Our target is the Head Tail Connector Protein.

Target sequence: MEQKLILALLKAKLGISGTFRDEYLNHLILSVQDEIKKQKKIKLDINRYDHMDFLIDYSAFRYDNRDNNILMPKHLQYRLHNLLLENLRSDVDVE

Starting nanobody, numbered sequentially along the chain: QVQLVETGGGLVQAGGSLRLSCAASGNIFGIFLMGWYRQAPGKQRELVAAILSSGIIAYADSVQGRFTISRDNAKNAVYLQMNSLTPEDTAVYFCNARSSGRPPTSGGHPYWGQGTQVTVSS

A model of the two together, with the target as the first chain:
Amino acid sequence: MEQKLILALLKAKLGISGTFRDEYLNHLILSVQDEIKKQKKIKLDINRYDHMDFLIDYSAFRYDNRDNNILMPKHLQYRLHNLLLENLRSDVDVE
Amino acid sequence: QVQLVETGGGLVQAGGSLRLSCAASGNIFGIFLMGWYRQAPGKQRELVAAILSSGIIAYADSVQGRFTISRDNAKNAVYLQMNSLTPEDTAVYFCNARSSGRPPTSGGHPYWGQGTQVTVSS
């Protein structure tokens, strides 16, 4: 359900048309969500703008740098840190 | 809470055009995404188009190039211009909004309109 929305938004950000790369892009989106859940204990919630925006931007970064194995850049790390601070003010538990 | 009201549905011949409108009211200040989904009988609801407050616009591949989404921020409204319609576009079209909300728990679900029927005859 929500996966198709995120995929469509990611494709729009990357300027990709057609369905040829959909499976790869869906894998990237799921990988980002899993990375954040495992490393930071946050389930990204696409009904929060800052979460959706981060998911799209980090997935796009991963796609653009797929050949280089580059770590998360500092500006995205800063945005992730802010998500952690706001998450502590919500009813989402730290596990 | 957000209320969404769709207008503009109807019957049109293949090759024709329709324009859907959706106005948002209520606690609208946190809305960051508006868009359109559709559901044909016996099928699952599927994305048609979405527009983020940032200006990013996404379309389903099946409507790319034929449909155009736009937003009027002053009216808190979103529009869907549907051109080159085919019978496969026949569905109930639902307006959708997502809000950051206050409190955060109100953002756990997308908001939906009641839907407007679009019927494309051959």
């Amino acid at each position: 359900m929500e996966q198709k929305l995120i995929l469509a938004l990611l494709k729009a950000k990357l300027g990709i048309s057609g369905t040829f790369r959909d499976e790869y892009l869906n894998h990237l989106i799921l990988s980002v969500q899993d990375e954040i859940k495992k490393q930071k204990k946050i389930k990204l919630d696409i009904n929060r703008y800052d979460h959706m925006d981060f998911l799209i931007d980090y997935s796009a970064f991963r796609y653009d740098n797929r050949d280089n194995n580059i770590l998360m850049p500092k500006h995205l790390q800063y945005r992730l840190h802010n998500l952690l601070l706001e998450n502590l003010r919500s009813d989402v538990d730290v596990e | 809470q957000v209320q969404l009201v769709e207008t503009g549905g109807g019957l049109v011949q293949a090759g024709g055009s329709l324009r859907l409108s959706c106005a948002a009211s209520g606690n609208i200040f946190g809305i960051f995404l508006m868009g359109w989904y559709r559901q044909a009988p016996g099928k699952q609801r599927e994305l048609v188009a979405a527009i983020l407050s940032s200006g990013i616009i996404a379309y389903a591949d099946s409507v790319q190039g034929r449909f155009t989404i736009s937003r009027d921020n002053a009216k808190n409204a979103v529009y869907l211009q549907m051109n080159s319609l085919t019978p496969e576009d026949t569905a109930v079209y639902f307006c959708n909004a997502r809000s950051s909300g206050r409190p955060p728990t109100s953002g756990g679900h997308p908001y939906w309109g009641q839907g407007t029927q679009v019927t494309v005859s051959s």

The structures and outcomes we will look at are computed predictions, plausible but untested by experiment.

## Mutant 1: positions 52 and 58

We begin with L52F and A58P in the binder's CDR2, and the mutant ranks far lower than the start. Leu52 originally rests against target Leu9, and Ala58 against target Ala8 and Leu9. Afterwards, the model cannot place the binder reliably. Extra bulk or proline's rigid backbone may disturb the fit against this helix.

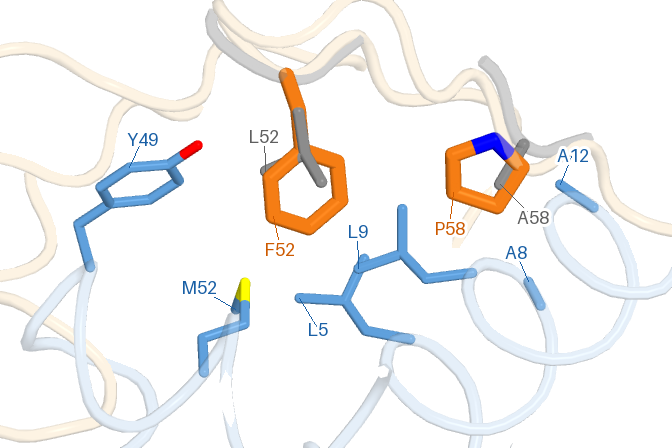
L52F and A58P overlaid on the earlier pose near target Ala8 and Leu9, with old side chains gray, new ones orange and the target blue. The close-ups each come from a single predicted structure, whose polar contacts are dashed; some don't hold up in repeat predictions, and the text doesn't count them.

## Mutant 2: positions 32, 98 and 108

With F32P, R98P and G108K, predicted affinity decreases sharply. Look at what we replace. Phe32, in CDR1, lies against target Asn47, Arg48, Tyr49 and Met52. Arg98, in CDR3, forms a salt bridge to target Glu2, hydrogen-bonds to Asn47 and touches Leu5. Gly108 only grazes Asn47. Proline can reproduce neither large side chain, and no dependable pose remains.

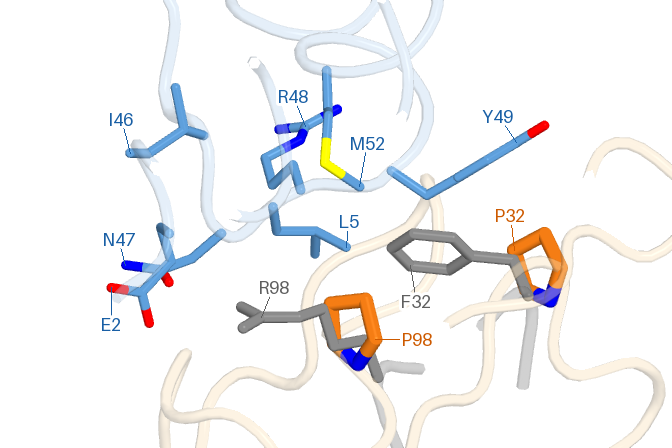
F32P and R98P beside target Glu2, Leu5, Asn47 and Tyr49.

## Mutant 3: positions 58 and 108

Next come A58N and G108A, which rank much worse. Again the binder has no convincing placement. Asparagine may be too large and polar for the spot beside target Ala8 and Leu9, though losing glycine's flexibility at 108 could also matter.

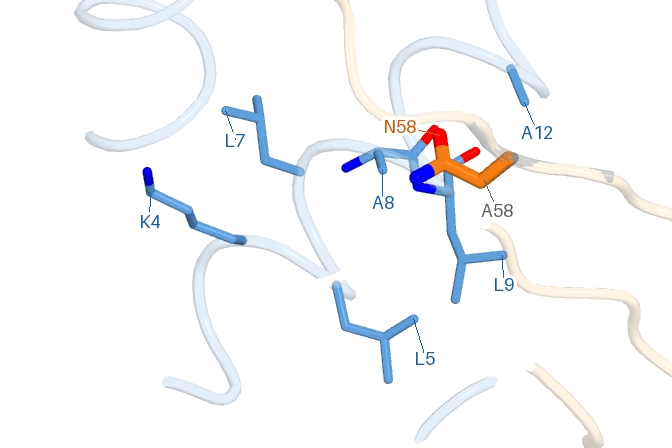
A58N overlaid on the earlier pose near target Ala8 and Leu9.

## Mutant 4: positions 50 and 105

A50S with T105I ranks lower. Binder position 50 keeps its faint contact with target Leu5, while 105 loses its faint contact with Asp91. The binder's Ser100 even gains a hydrogen bond to the backbone of target Tyr49, so the contacts offer little explanation.

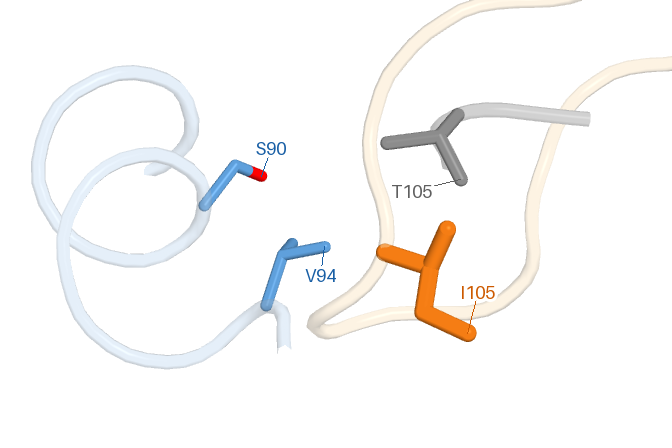
T105I near target Ser90 and Val94, with the old binder overlaid on the new pose.

## Mutant 5: positions 54, 57 and 107

For S54M, I57L and G107Y, predicted affinity decreases. Positions 54 and 57 still just brush target Tyr49 and Ala12, respectively, and Tyr107 loses glycine's slight contact with target Asp45 and Asn47. The added bulk finds no new partner, but the cause of the decline is unclear.

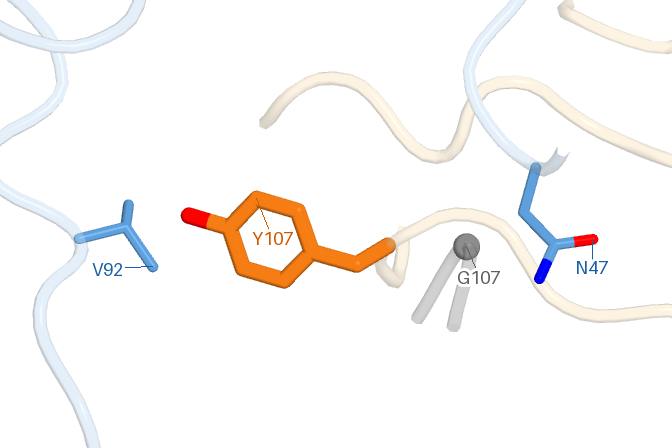
G107Y near target Asn47 and Val92.

## Mutant 6: positions 99, 105 and 107

Now take S99A, T105D and G107P, all in CDR3. The ranking is about level. Asp105 gains a backbone hydrogen bond with target Arg48 and contacts Glu86 and Ser90, while Ala99 and Pro107 stay marginal, like their predecessors. So new contacts need not bring a benefit.

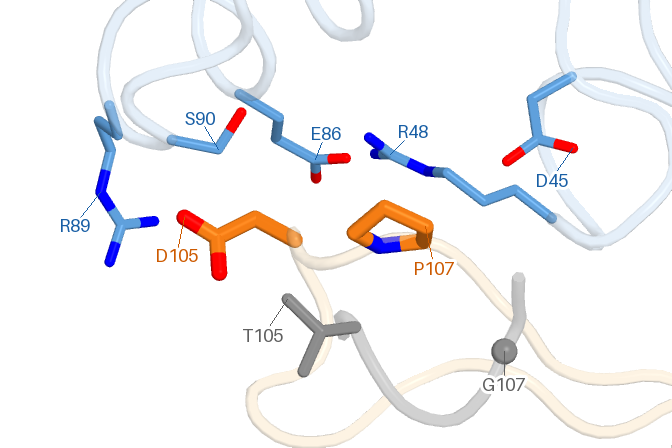
T105D and G107P near target Arg48, Glu86 and Ser90, with the old binder overlaid on the new pose.

## Mutant 7: positions 32, 98 and 105

F32A, R98V and T105R together rank far worse. The pose moves, Ala32 retains only target Tyr49, and binder Leu33 loses target Met52. Neither Val98 nor Arg105 holds a lasting contact. Losing the salt bridge to target Glu2 is a plausible cost, although we cannot separate the three substitutions.

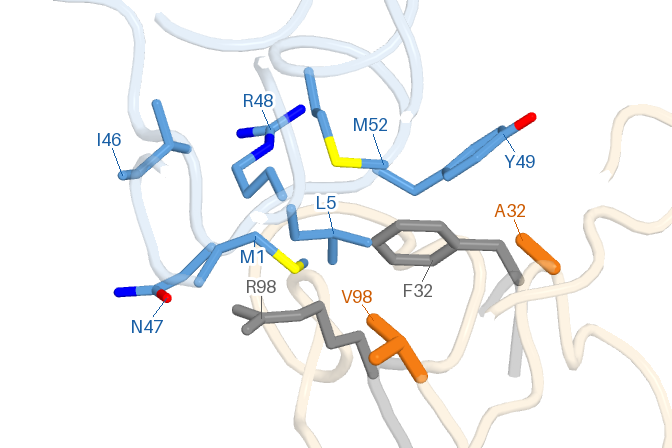
F32A and R98V beside target Leu5, Asn47, Tyr49 and Met52.

## Mutant 8: positions 105 and 107

What about T105D and G107P without S99A? Predicted affinity is essentially unchanged. This time neither new residue keeps a stable contact, suggesting that Asp105's earlier interactions are dispensable. The comparison with mutant 6 also shows S99A making little difference in this setting.

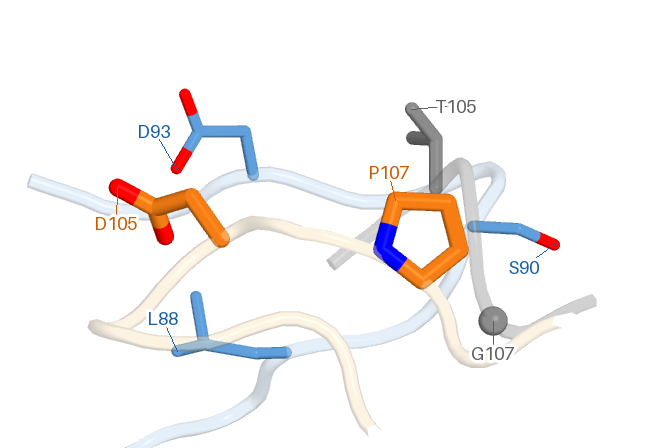
T105D and G107P near target Leu88, Ser90 and Asp93, with the old binder overlaid on the new pose.

## Mutant 9: positions 57, 98 and 100

The combination I57S, R98K and S100T ranks worse. Lys98 preserves the salt bridge to target Glu2 and touches target Met52, but loses the Asn47 hydrogen bond and the Leu5 contact. Binder Phe32 also slips off Asn47 and Arg48, while binder Tyr37 gains a hydrogen bond to Glu2. Ser57 and Thr100 remain peripheral. Charge alone may be insufficient at 98, where arginine's branched tip can bridge several partners.

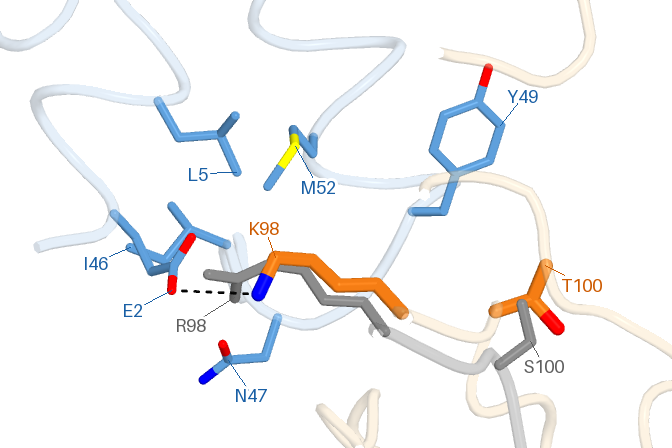
R98K and S100T beside target Glu2, Asn47 and Tyr49.

## Mutant 10: positions 52 and 105

With L52M and T105M, the design ranks higher. The binder's new Met52 trades target Leu9 for target Tyr49, Met52 and Asp53, and binder Ile56 takes over at Leu9. Binder Ser100 gains a hydrogen bond to the Tyr49 backbone, although Leu33 loses target Met52. Met105 has no persistent contact, so methionine's flexible reach at 52 is the likelier explanation. Both substitutions carry forward into the current lead.

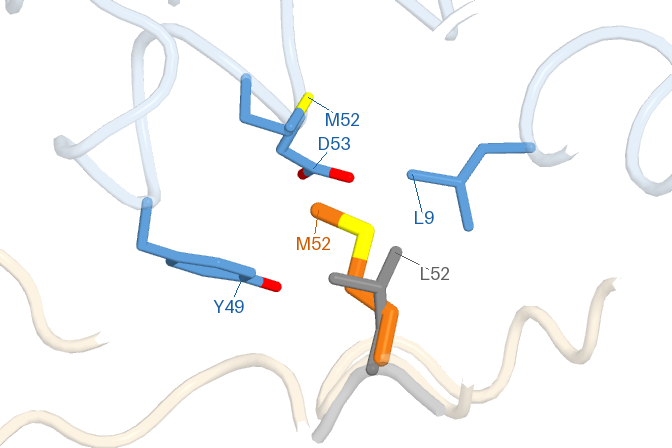
L52M among target Leu9, Tyr49, Met52 and Asp53.

## Mutant 11: positions 32, 58 and 100

Adding F32Y, A58L and S100H makes predicted affinity decrease steeply. No reliable pose emerges, so we cannot follow the contacts of 32 and 100 around target Tyr49. Notice that proline, asparagine and leucine at binder position 58 all accompany this result. Space beside target Ala8 and Leu9 is probably tight, though none is tested alone.

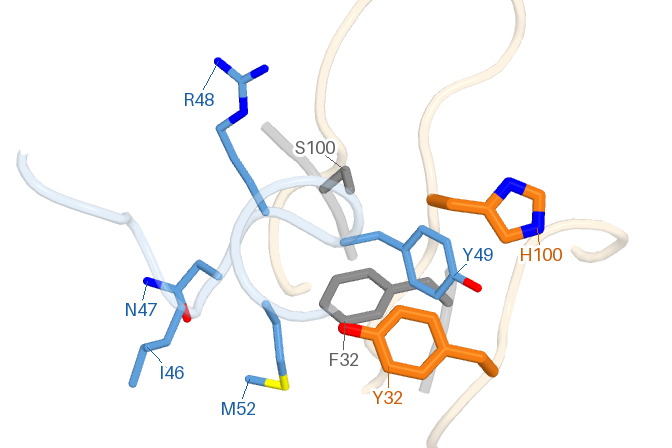
F32Y and S100H beside target Asn47, Arg48 and Tyr49.

## Mutant 12: positions 100, 103 and 107

S100G, P103F and G107V rank about even with the current lead. Gly100 loses the hydrogen bond to target Tyr49, position 103 exchanges target Glu86 for Arg89, and Val107 has no lasting partner. Binder Gly108 also loses a backbone hydrogen bond with target Asn47. This stretch of CDR3 appears forgiving.

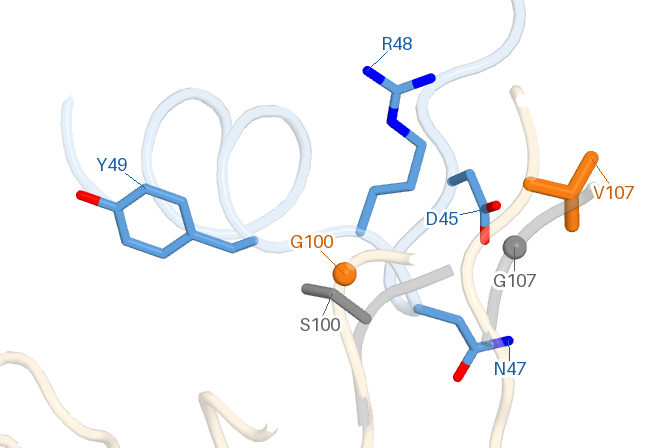
S100G and G107V near target Asp45, Asn47 and Tyr49.

## Mutant 13: positions 56, 100 and 107

For I56M, S100E and G107K, the ranking hardly moves. Binder Met56 keeps target Leu9 and adds Lys13, and Leu33 regains target Met52. Glu100 retains the Tyr49 hydrogen bond but brings a negative charge near target Asp50. Lys107 finds no stable partner, and binder Gly108 loses its bond to Asn47. Gains and costs may cancel.

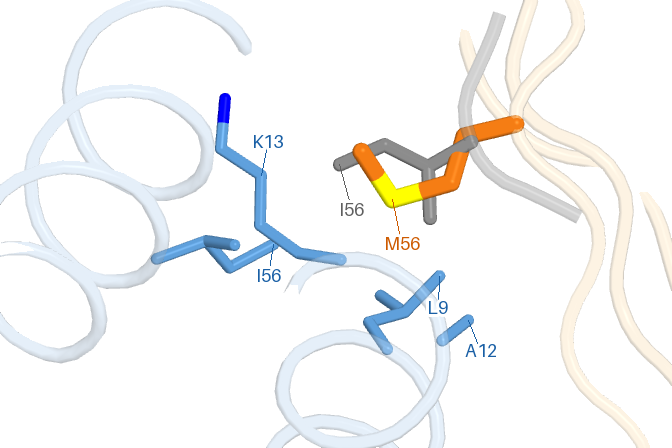
I56M beside target Leu9, Ala12 and Lys13.

## Mutant 14: positions 32, 52 and 104

F32W, M52W and P104N give a mutant that ranks much lower. Both tryptophans keep their predecessors' partners, and Trp52 adds target Leu9. But the binder loses Arg98's salt bridge to Glu2, Ser100's hydrogen bond to Tyr49 and Ile56's contact with Leu9, while Asn104 lets go of target Ser90. The big rings may make their contacts at their neighbours' expense.

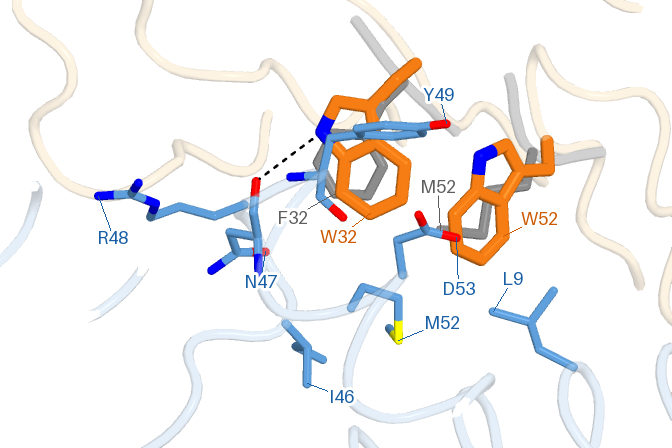
F32W and M52W beside target Leu9, Tyr49, Met52 and Asp53.

## Mutant 15: positions 99, 103 and 109

With S99A, P103R and H109K, predicted affinity increases. Ala99 still only skims target Asn47, and Lys109 now does too. Arg103 gives up proline's contact with target Glu86, and binder Gly108 loses its bond to Asn47. These contacts don't explain the gain, though added positive charge might suit the nearby acidic surface. All three join the current lead.

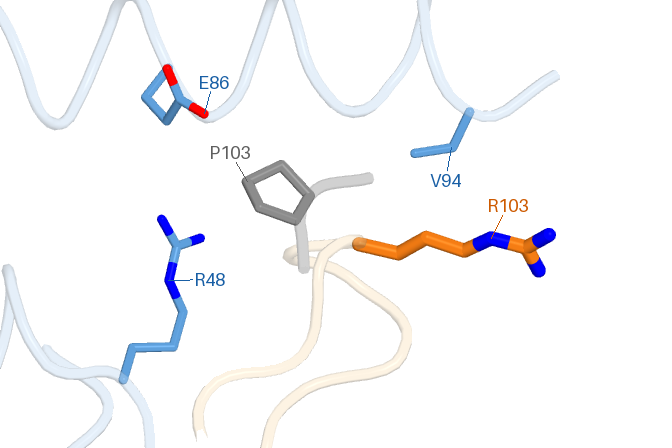
P103R near target Arg48, Glu86 and Val94.

## Mutant 16: positions 32, 52 and 57

F32L, M52S and I57M rank below the current lead. Leu32 retains only target Tyr49, Ser52 scarcely reaches that residue, and Met57 stays marginal at target Ala12. Binder Leu33 picks up Tyr49, but binder Ile56 loses Leu9 and Lys13, and binder Asp61 approaches the like-charged target Asp22. Serine is probably too short and polar to replace methionine here.

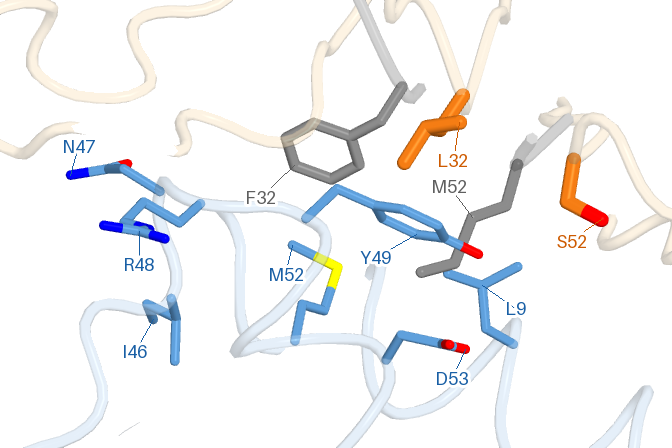
F32L and M52S beside target Leu9, Tyr49, Met52 and Asp53.

## Mutant 17: positions 32, 107 and 109

When we make F32R, G107L and K109R, predicted affinity decreases. Arg32 holds only target Tyr49, and the pose changes. Binder Met52 leaves target Met52 and Asp53 for Leu9, which binder Ile56 loses. Contacts at 107 and 109 stay much the same, so suspicion falls on the long, charged side chain at 32.

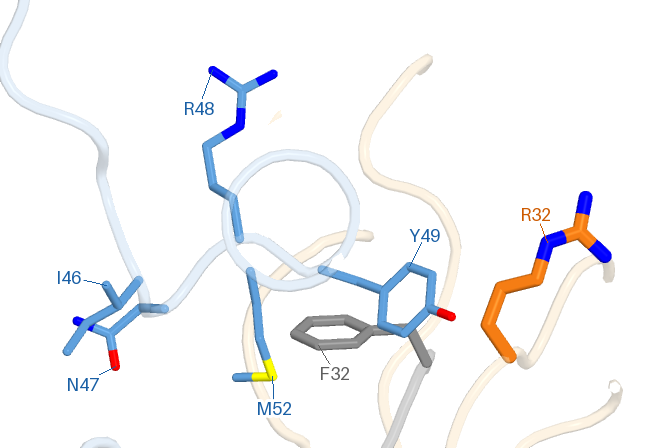
F32R beside target Asn47, Arg48, Tyr49 and Met52.

## Mutant 18: positions 32, 33 and 53

F32A, L33I and S53R rank better. Ala32 keeps target Asn47, Arg48 and Tyr49 but releases Met52, which Ile33 now covers along with Leu5 and Leu9. Arg53 lies against Tyr49, which serine only grazed. Binder Met52 trades Tyr49 for target Leu9 and Ile56, and Arg98 adds target Ile46, though Ser100 loses its hydrogen bond.

Remember F32A in mutant 7? Here Arg98 is intact, and the new neighbours seem to share phenylalanine's job. We carry all three forward.

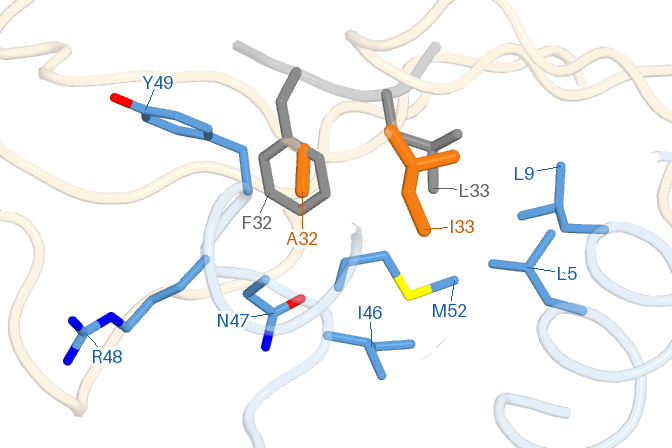
F32A and L33I among target Leu5, Leu9, Tyr49 and Met52.

## Mutant 19: positions 29, 32 and 53

With F29L, A32V and R53G, the design ranks far lower. Leu29 loses a slight contact with target Tyr49, Gly53 loses a substantial one, and Val32 holds only Tyr49. The binder shifts, with Ile33 losing target Met52 and binder Met52 losing target Met52 and Asp53. Stripping support from around Tyr49 may unsettle the neighbouring hydrophobic patch.

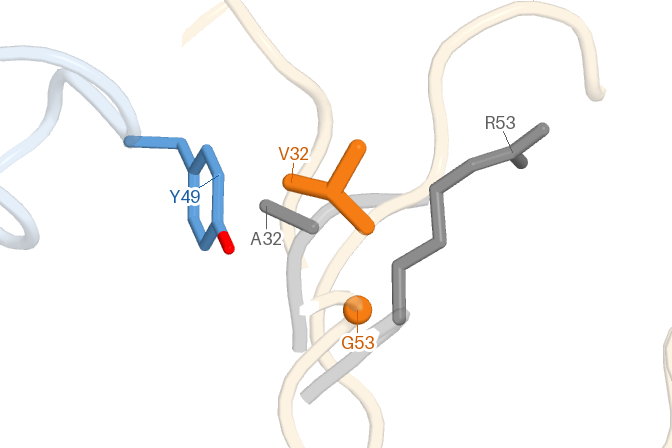
A32V and R53G beside target Tyr49, with the old binder overlaid on the new pose.

## What the predictions favor

The best design is mutant 18, which ranks far higher than the start and has a confidently predicted interface. It carries F32A, L33I, L52M, S53R, S99A, P103R, T105M and H109K.

Final sequence: QVQLVETGGGLVQAGGSLRLSCAASGNIFGIAIMGWYRQAPGKQRELVAAIMRSGIIAYADSVQGRFTISRDNAKNAVYLQMNSLTPEDTAVYFCNARASGRRPMSGGKPYWGQGTQVTVSS

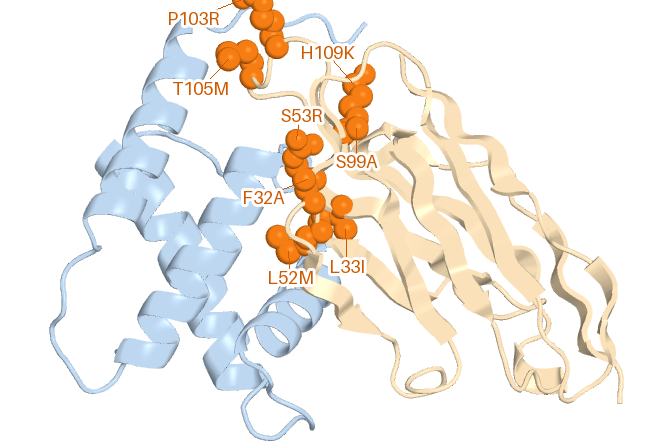
The final complex, with the target pale blue, the binder pale orange and side chains that differ from the start as orange spheres.

So what does this target want? The predictions favor moderately sized hydrophobic side chains over its Leu5, Leu9 and Met52, supplied by binder Ile33, Met52 and framework Leu47. They favor alanine at binder position 58, against target Ala8 and Leu9, and arginine at 98, linking target Glu2 and Asn47. Binder Gly108 adds backbone hydrogen bonding to target Asp45 and Asn47.

Around target Tyr49, binder position 32 depends on its neighbours: phenylalanine serves with Leu33, and alanine serves with Ile33 and the long side chain of Arg53. CDR3 positions 100, 103, 105 and 107 tolerate more variety.

The predictions argue against enlarging binder position 58, replacing Arg98, putting aromatic rings or serine at 52, and removing side chains that support target Tyr49 without compensation. Because these substitutions come in groups, each preference remains an inference.